Fitting an antibody to a charged helix on a DUF4377 protein

A helix that displays arginine and glutamate poses an awkward chemical problem. Its charged groups are well solvated, so a binder that covers them must replace the water they lose, while also fitting their hydrocarbon stems and the nonpolar residues nearby. The site studied here, on a DUF4377 domain-containing protein from Brevundimonas, was of this kind, and the binder was an antibody Fv. All structures and binding outcomes described here were computed, and none was measured.

The target sequence was: MRRFLLSATLALAACNGLVIDQGVAGPYRLVATDAQAEQMLCYSLSDGNCVERVPATVFEVGYDNRYVVASVDEDNDGSHLSYYYIVRSLDGPLVDPSVSVKGPLSLQEFEREQSRLALPKARPVD

The starting heavy and light chains were: VH: QITLKESGPTLVKPTQTLTLTCSFSGFSLSTKGVHGGWIRQPPGKALEWLALIYWDDLKYHTTSLKTRLTISKDTSKNQVVLTMTNMDPVDTATYYCARVIPLGEGIGEAMDIWGQGTTVTVSS VL: ELVLTQPPSVSAAPGQKVTISCSGSSSNFGKLLVSWYQQLPGTAPKLLIYDNKKRPSGIPDRFSGSKSGTSATLGITGLQTGDEADYYCGTYDSSGYDEVFGGGTELTVL

Predicted complex (target, then binder):
């Protein structure tokens, strides 16, 4: 399901030193700096920097007005998956990610949090 | 006004199965992110958590009793049900149901509204 | 498994301040969120504090919560005879997926 051939958006990201640069919600973006398109989820600052919230490689992301969720393939082979969610009200440009970002979680741990908090569903990135 | 009321037998014999029902008034059990739970308190002793059922029917039971406990809900009747098998005199306690809310700043829950409790005596 | 330890009893005079401690046995306790419950004689417990320090609507600000390291604290100022109760801390035990209560503290107002 993953397309490696990207639109003009990929060409613009390469011109900025980014291969991928996609908005998710508010300040949250998916970015990658290499040809493998191994995107991370980051928080945009007003100076143009984007500070990591969730490490590469993000393969699913979802959001609502309270949360951002992300699924990570740690080794890019499907063998080690981890799951994260971000509490948007606890996040900000000067916030330490350890405050607002929850994870890495196993699937079982994430599913409990998804039920407990009614987290938004994630959708594949492409 | 949200109220919770426990109902069921007040006297059971050893080895019998206890079934308790919690009826919610003024609040719907289908509400996303709000849950139900059961806690007990033996006479003169501390509170002991028993079980939790999430709005989407995911369930957890205290580790020490998980083989004896079943929690379920019937959203059409707005009820949460606890079943506990193989009752013993040490299970004599007041049983409370509670509304359970997720904590906002991290992992965990709180019991924000409690029923009045029902006392169950297990005696031969 | 996580154990929450509270003093069995505390006492103070009307108008005074008292604190009730809750100590967690797990090194992970510092990352957990603590709730406090008041149980007046012959009644069901009532949520007093959640998220370490937040008060539900209707709880007066003379009740406060704090947490540092391996210990959580319930503070009560301006003690009243109506505050005589058992007080329980509670939290989530991430290792067993259990909700856990402390042993309770009996507050006597002398």
């Amino acid at each position: 399901m993953r397309r490696f051939l990207l639109s003009a958006t990929l060409a613009l990201a390469a011109c900025n030193g980014l291969v991928i640069d996609q908005g998710v919600a508010g300040p949250y973006r998916l970015v990658a700096t290499d040809a493998q398109a191994e995107q991370m989820l980051c928080y945009s600052l007003s100076d143009g920097n984007c500070v990591e919230r969730v490490p590469a490689t993000v393969f699913e992301v979802g959001y609502d007005n309270r949360y951002v969720v992300a699924s990570v393939d740690e080794d890019n082979d499907g063998s080690h998956l981890s799951y994260y969610y971000i509490v948007r009200s606890l996040d900000g440009p000067l916030v330490d990610p350890s405050v607002s970002v929850k994870g890495p979680l196993s699937l079982q741990e994430f599913e409990r949090e998804q039920s407990r908090l009614a987290l938004p569903k994630a959708r594949p990135v492409d | 006004q949200i109220t919770l009321k426990e109902s069921g037998p007040t006297l059971v014999k050893p080895t019998q199965t206890l079934t308790l029902t919690c009826s919610f008034s003024g609040f719907s059990l289908s509400t996303k992110g709000v849950h139900g739970g059961w806690i007990r308190q033996p006479p003169g002793k501390a509170l002991e958590w028993l079980a939790l059922i999430y709005w989407d029917d995911l369930k957890y039971h205290t580790t020490s009793l998980k083989t004896r406990l079943t929690i379920s809900k019937d959203t059409s009747k707005n009820q949460v049900v606890l079943t506990m098998t193989n009752m013993d005199p040490v299970d004599t306690a007041t049983y409370y149901c509670a509304r359970v809310i997720p904590l906002g700043e991290g992992i965990g829950e709180a019991m924000d509204i409690w029923g009045q409790g029902t006392t169950v005596t297990v005696s031969s | 498994e996580l154990v929450l330890t509270q003093p069995p009893s505390v006492s103070a005079a009307p108008g005074q301040k008292v604190t009730i401690s809750c100590s967690g046995s797990s090194s992970n306790f510092g990352k957990l969120l603590v709730s406090w419950y008041q149980q007046l004689p012959g009644t069901a417990p009532k949520l007093l504090i959640y998220d370490n320090k937040k008060r539900p609507s209707g709880i007066p600000d003379r009740f406060s919560g704090s947490k540092s390291g391996t210990s959580a604290t319930l503070g009560i100022t301006g003690l009243q005879t109506g505050d005589e109760a058992d007080y329980y801390c509670g939290t989530y035990d991430s290792s067993g997926y259990d909700e856990v209560f402390g042993g309770g503290t009996e507050l006597t107002v002398l």

Residues were numbered sequentially along each chain, without an antibody numbering scheme. Each variant was made from, and compared with, the best design so far, called the template. In the starting model, heavy CDR2 lay against target Arg112 and Ser115, heavy CDR3 surrounded target Arg116, and light CDR3 also met Arg112.

Changing heavy proline 102 to leucine gave a poorer predicted binder. The proline, in CDR3, had rested against target Arg116 and Leu117, whereas the variant could not be placed reliably on the target. Leucine may have reached too far for the space available.

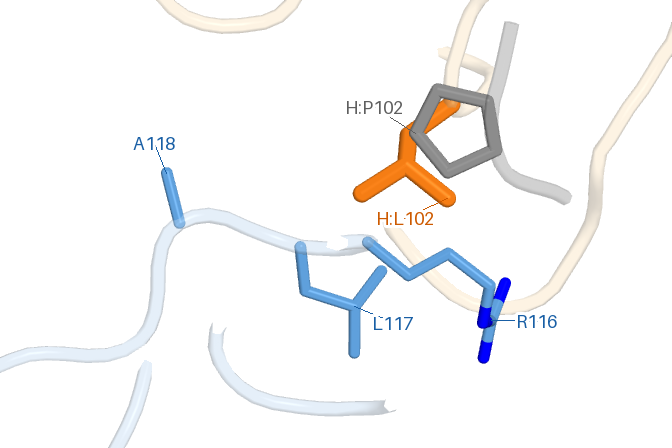
Heavy proline 102 to leucine is laid onto the template's pose, with the old side chain in gray, the new one in orange, and target Arg116, Leu117 and Ala118 in blue. The close-ups each come from a single predicted structure, whose polar contacts are dashed; only those that persist from model to model count as bonds in the text.

Heavy leucine 58 to glutamate, together with heavy glutamate 109 to aspartate, was predicted to be tolerated but brought no gain, so the template was kept. Position 58, in CDR2, stayed against target Ser115. In CDR3, Glu109 had formed a salt bridge with target Arg112 and leaned on Arg116, while the shorter aspartate paired with Arg116. One salt bridge may have stood in for the other, although the substitutions were not tested separately.

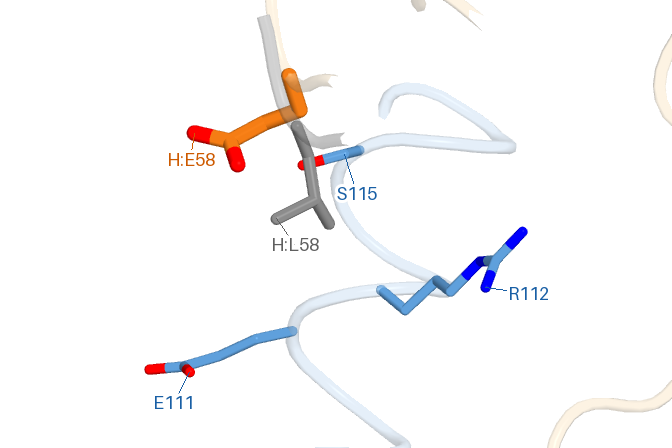
Heavy leucine 58 to glutamate appears beside target Glu111, Arg112 and Ser115.

With light tyrosine 92 to aspartate, predicted affinity fell sharply. This CDR3 tyrosine had both lain against target Arg112 and hydrogen-bonded to it, and no dependable complex emerged without it. An acid might seem a natural partner for arginine, but aspartate probably lacked the reach and surface of the ring.

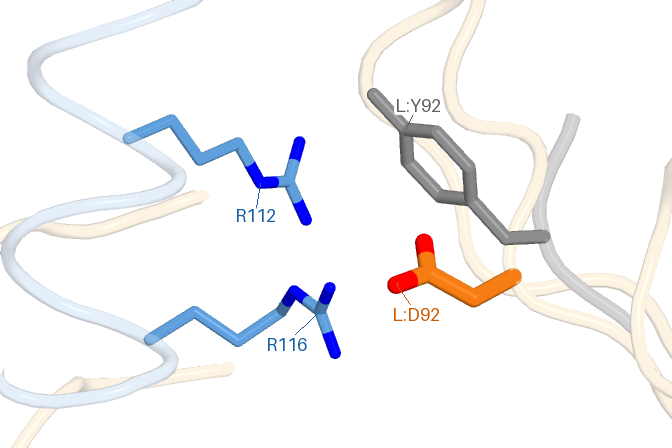
Light tyrosine 92 to aspartate is superimposed on the template's pose beside target Arg112 and Arg116.

Heavy glycine 108 to tyrosine was predicted to be severely damaging. The glycine backbone had hydrogen-bonded to target Arg116, and the variant's position on the target was uncertain. Glycine permits close approaches and unusual backbone angles, either of which a bulky ring could have denied this part of CDR3.

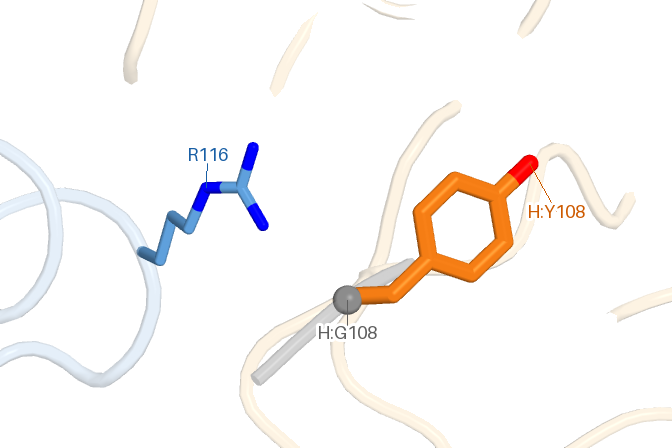
Heavy glycine 108 to tyrosine is shown with target Arg116.

The variant carrying heavy aspartate 56 to tyrosine was a much poorer predicted binder. The CDR2 aspartate had sat against target Ser115 and hydrogen-bonded to it, but the tyrosine variant found no convincing binding mode. A short carboxylate suits a nearby serine hydroxyl, and the much longer tyrosine presumably could not reproduce that geometry.

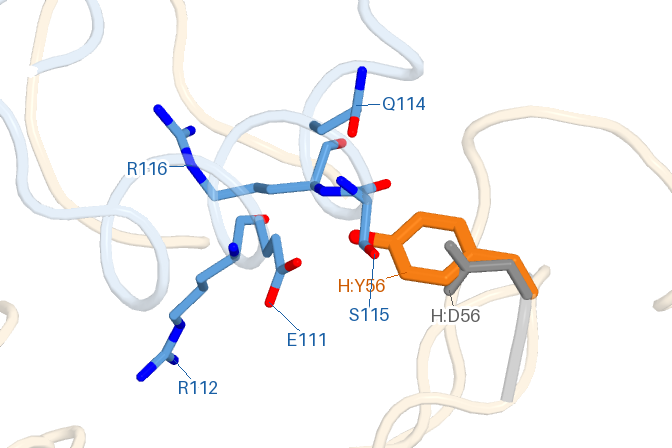
Heavy aspartate 56 to tyrosine is laid onto the template's pose near target Glu111, Arg112, Gln114, Ser115 and Arg116.

On changing heavy leucine 58 to arginine, predicted affinity rose, and this variant became the template. Leucine had simply rested on target Ser115. Arginine kept that contact, extended to target Glu111, and hydrogen-bonded to Ser115 and the Glu111 backbone. Elsewhere, heavy Lys32 came against target Ala118. The gain plausibly arose because arginine offered a hydrocarbon stem, as leucine had, but ended in donors suited to this oxygen-rich patch.

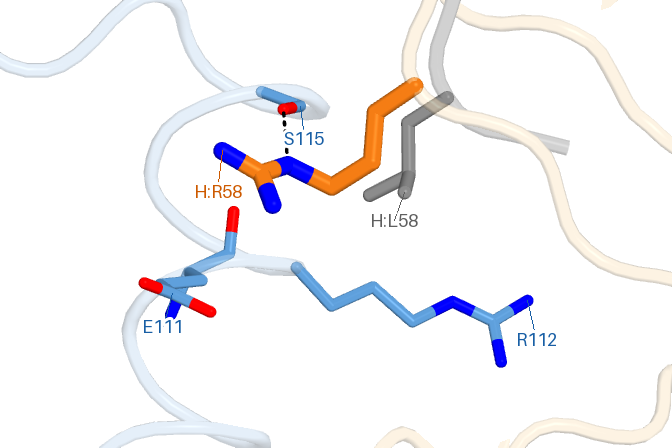
Heavy leucine 58 to arginine is shown with target Glu111, Arg112 and Ser115.

Heavy proline 102 to valine was predicted to be advantageous and was carried forward. Valine touched target Leu117 just as proline had in the template, but contacts changed farther along CDR3. The backbone hydrogen bonds from heavy Gly106 and Gly108 to target Arg116 gave way to bonding by the backbone of heavy Ile107, which also settled against target Val87. Given the earlier result with leucine, a compact side chain seemed to matter, and valine may have let the loop adjust without crowding it.

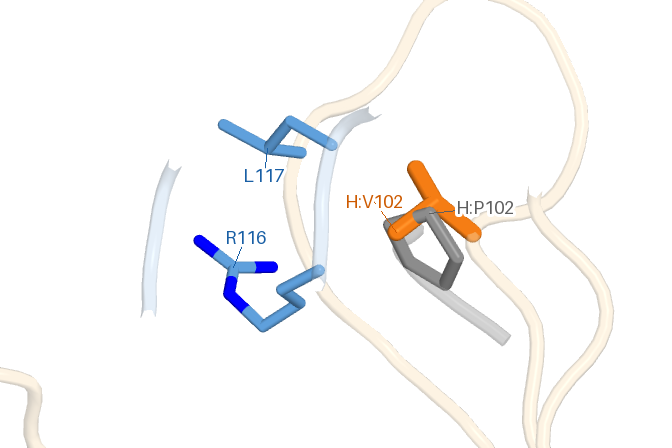
Heavy proline 102 to valine appears beside target Arg116 and Leu117.

Changing heavy tyrosine 60 to glutamate made a far poorer predicted binder. The CDR2 ring had lain against target Arg112, and glutamate did form a salt bridge with that residue. However, the antibody shifted. Heavy Tyr54 lost its hold on Arg112, while heavy Arg58 lost its hydrogen bond to the target Glu111 backbone and moved close to the like charge of Arg112. The new ion pair apparently could not repay these losses.

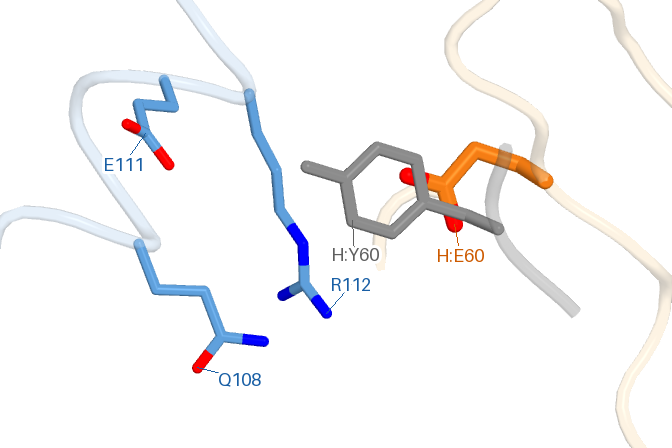
Heavy tyrosine 60 to glutamate is shown with target Gln108, Glu111 and Arg112.

Heavy tyrosine 54 to alanine was predicted to be damaging. This CDR2 tyrosine had spanned target Arg112, Ser115 and Arg116 and hydrogen-bonded to Arg112, whereas alanine only grazed Ser115. Light Tyr97 gained contact with Arg112, but light Glu99 lost its salt bridge there. The ring of Tyr54 may therefore have helped position the arginine for other partners.

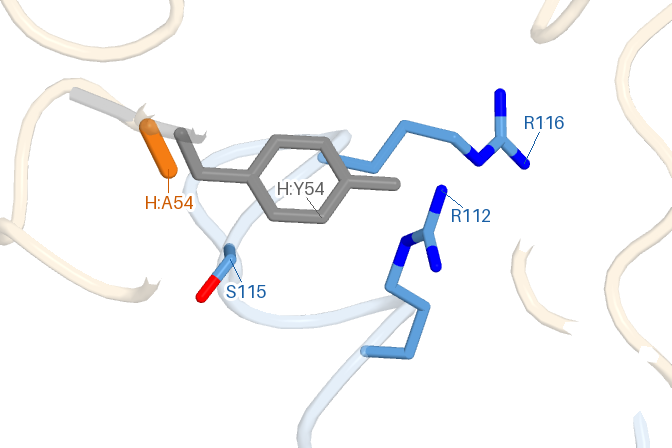
Heavy tyrosine 54 to alanine appears with target Arg112, Ser115 and Arg116.

After the substitution of heavy glutamate 105 to valine, predicted affinity fell steeply. The CDR3 glutamate had only brushed target Arg66 and Ser89, yet the variant yielded no reliable complex. Such slight contacts did not explain so large a loss.

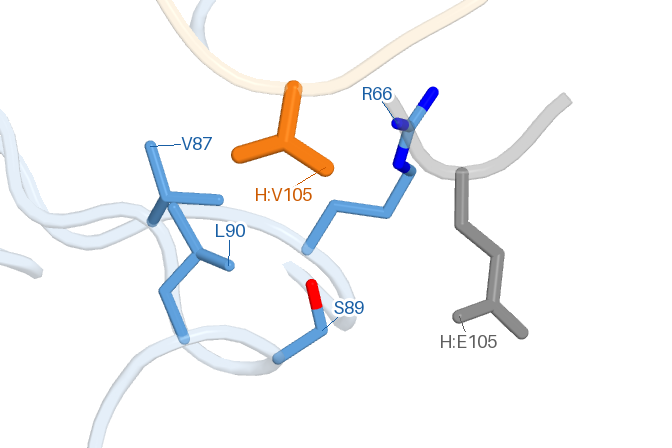
Heavy glutamate 105 to valine is overlaid on the template's pose near target Arg66, Val87, Ser89 and Leu90.

Heavy tyrosine 60 to glutamine was predicted to be highly damaging. With the ring that had covered target Arg112 removed, the antibody could not be placed with confidence. Since glutamine is neutral, the earlier loss with glutamate was probably more than a matter of charge, and the missing aromatic surface was the likelier common cause.

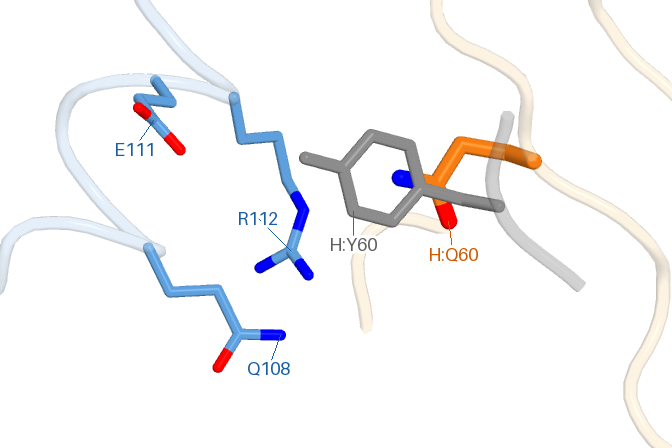
Heavy tyrosine 60 to glutamine is shown beside target Gln108, Glu111 and Arg112.

Combining heavy glycine 106 to aspartate with light tyrosine 97 to valine gave a better predicted binder, and both CDR3 substitutions entered the template. The glycine backbone had hydrogen-bonded to target Arg66, whereas aspartate only skimmed target Leu90. Light Val97 gave up the tyrosine's hydrogen bond to target Gln108 but kept its own backbone bonded to Arg112. Heavy Val102 gained contact with target Arg116, and heavy Ile107 with target Tyr85, while heavy Lys32 left Ala118. Closer packing of heavy CDR3 may have accounted for the gain, but neither substitution could be credited alone.

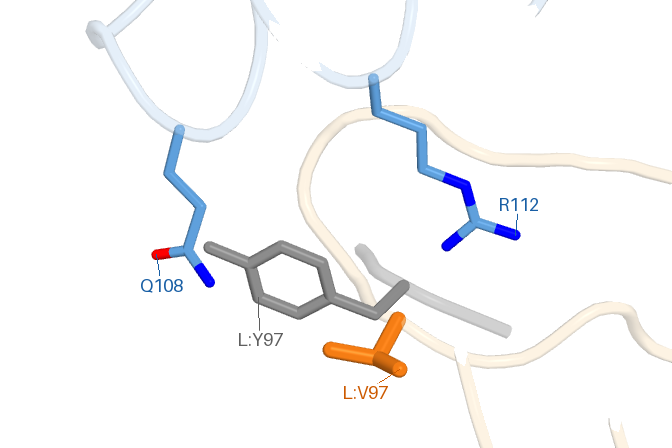
Light tyrosine 97 to valine is shown with target Gln108 and Arg112.

With heavy tyrosine 60 to aspartate, the antibody became a much poorer predicted binder. The ring's contact with target Arg112 was removed, and no trustworthy arrangement replaced it. This agreed with the glutamate and glutamine variants in suggesting that smaller polar groups could not stand in for a flat ring against the arginine.

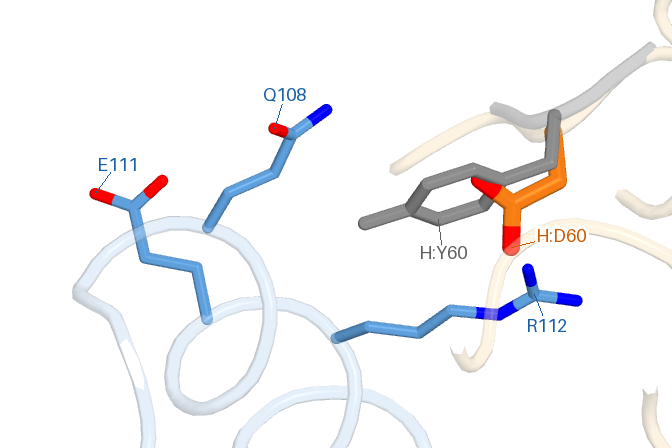
Heavy tyrosine 60 to aspartate is laid onto the template's pose near target Gln108, Glu111 and Arg112.

Heavy glutamate 105 to lysine was predicted to be strongly damaging. In this template the glutamate made only glancing contact with target Val87, Ser89 and Leu90, and the variant had no well-defined placement. As with valine, the contacts gave no explanation. The acid may have supported the loop's shape or attracted the target's arginines from a distance.

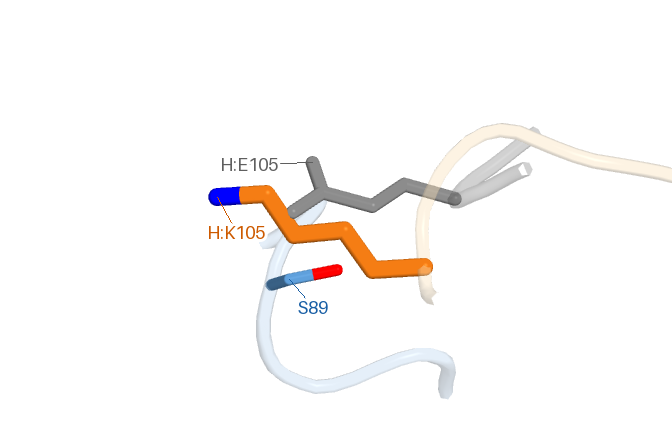
Heavy glutamate 105 to lysine is superimposed on the template's pose beside target Ser89.

On changing light glycine 96 to asparagine, predicted affinity rose, and the substitution was kept. The CDR3 glycine had scarcely reached target Arg112, whereas asparagine hydrogen-bonded to it through the antibody backbone. Heavy Arg58 also gained a salt bridge with target Glu111, and heavy Glu109 lost contact with target Arg116. Because the new hydrogen bond used the main chain, asparagine probably acted by adjusting the loop's conformation.

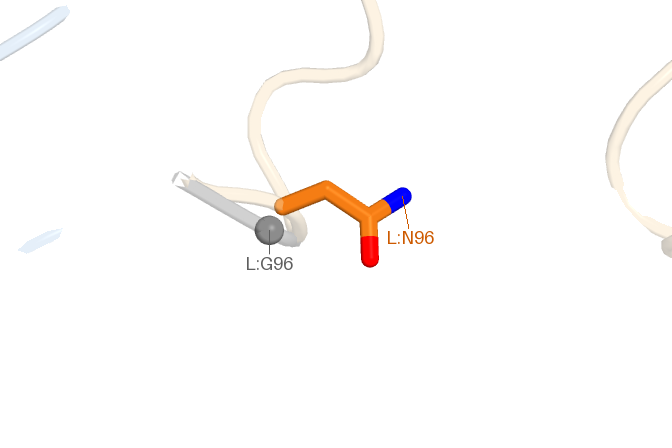
Light glycine 96 to asparagine is shown with no target residue near enough to be drawn.

This variant was the best design overall and a far better predicted binder than the starting antibody. It carried heavy leucine 58 to arginine, proline 102 to valine and glycine 106 to aspartate, with light glycine 96 to asparagine and tyrosine 97 to valine.

Its sequences were: VH: QITLKESGPTLVKPTQTLTLTCSFSGFSLSTKGVHGGWIRQPPGKALEWLALIYWDDRKYHTTSLKTRLTISKDTSKNQVVLTMTNMDPVDTATYYCARVIVLGEDIGEAMDIWGQGTTVTVSS VL: ELVLTQPPSVSAAPGQKVTISCSGSSSNFGKLLVSWYQQLPGTAPKLLIYDNKKRPSGIPDRFSGSKSGTSATLGITGLQTGDEADYYCGTYDSSNVDEVFGGGTELTVL

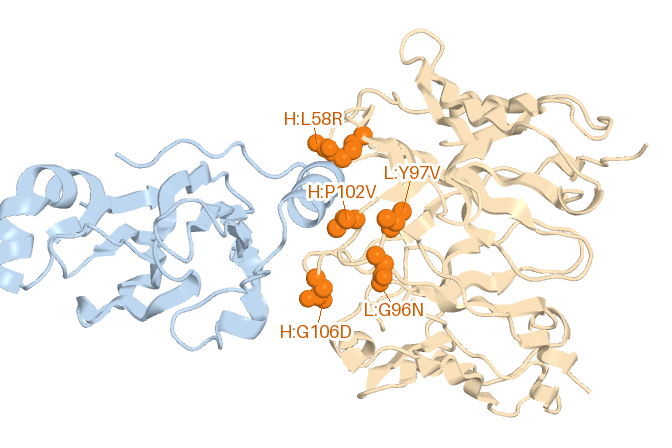
The whole final complex is shown with the target in pale blue, the antibody in pale orange, and the side chains that differ from the start as orange spheres.

Taken together, the predictions favored a binder that enclosed target Arg112 and Arg116 with aromatic rings and backbone hydrogen bonds. In the final model, Arg112 was held by heavy Tyr54 and Tyr60, the backbones of light Asn96 and Val97, and a salt bridge from light Glu99. Arg116 was met by heavy His35, Tyr54, Val102 and the Ile107 backbone, and by light Tyr92, which also hydrogen-bonded to target Glu113. Around target Ser115 and Glu111, the preferred residues were a short acid at heavy 56 and a long, positively charged donor at heavy 58. Nonpolar contact came from heavy Trp55 on target Ala118, a compact valine at heavy 102 on Leu117, and heavy Ile107 on Tyr85, Val87 and Leu117. The predictions also favored keeping heavy Glu105 and Gly108. They argued against bulky replacements at heavy 56, 102 and 108, and against trading the tyrosines at heavy 54, heavy 60 and light 92 for smaller residues, even where an acid promised a salt bridge to arginine.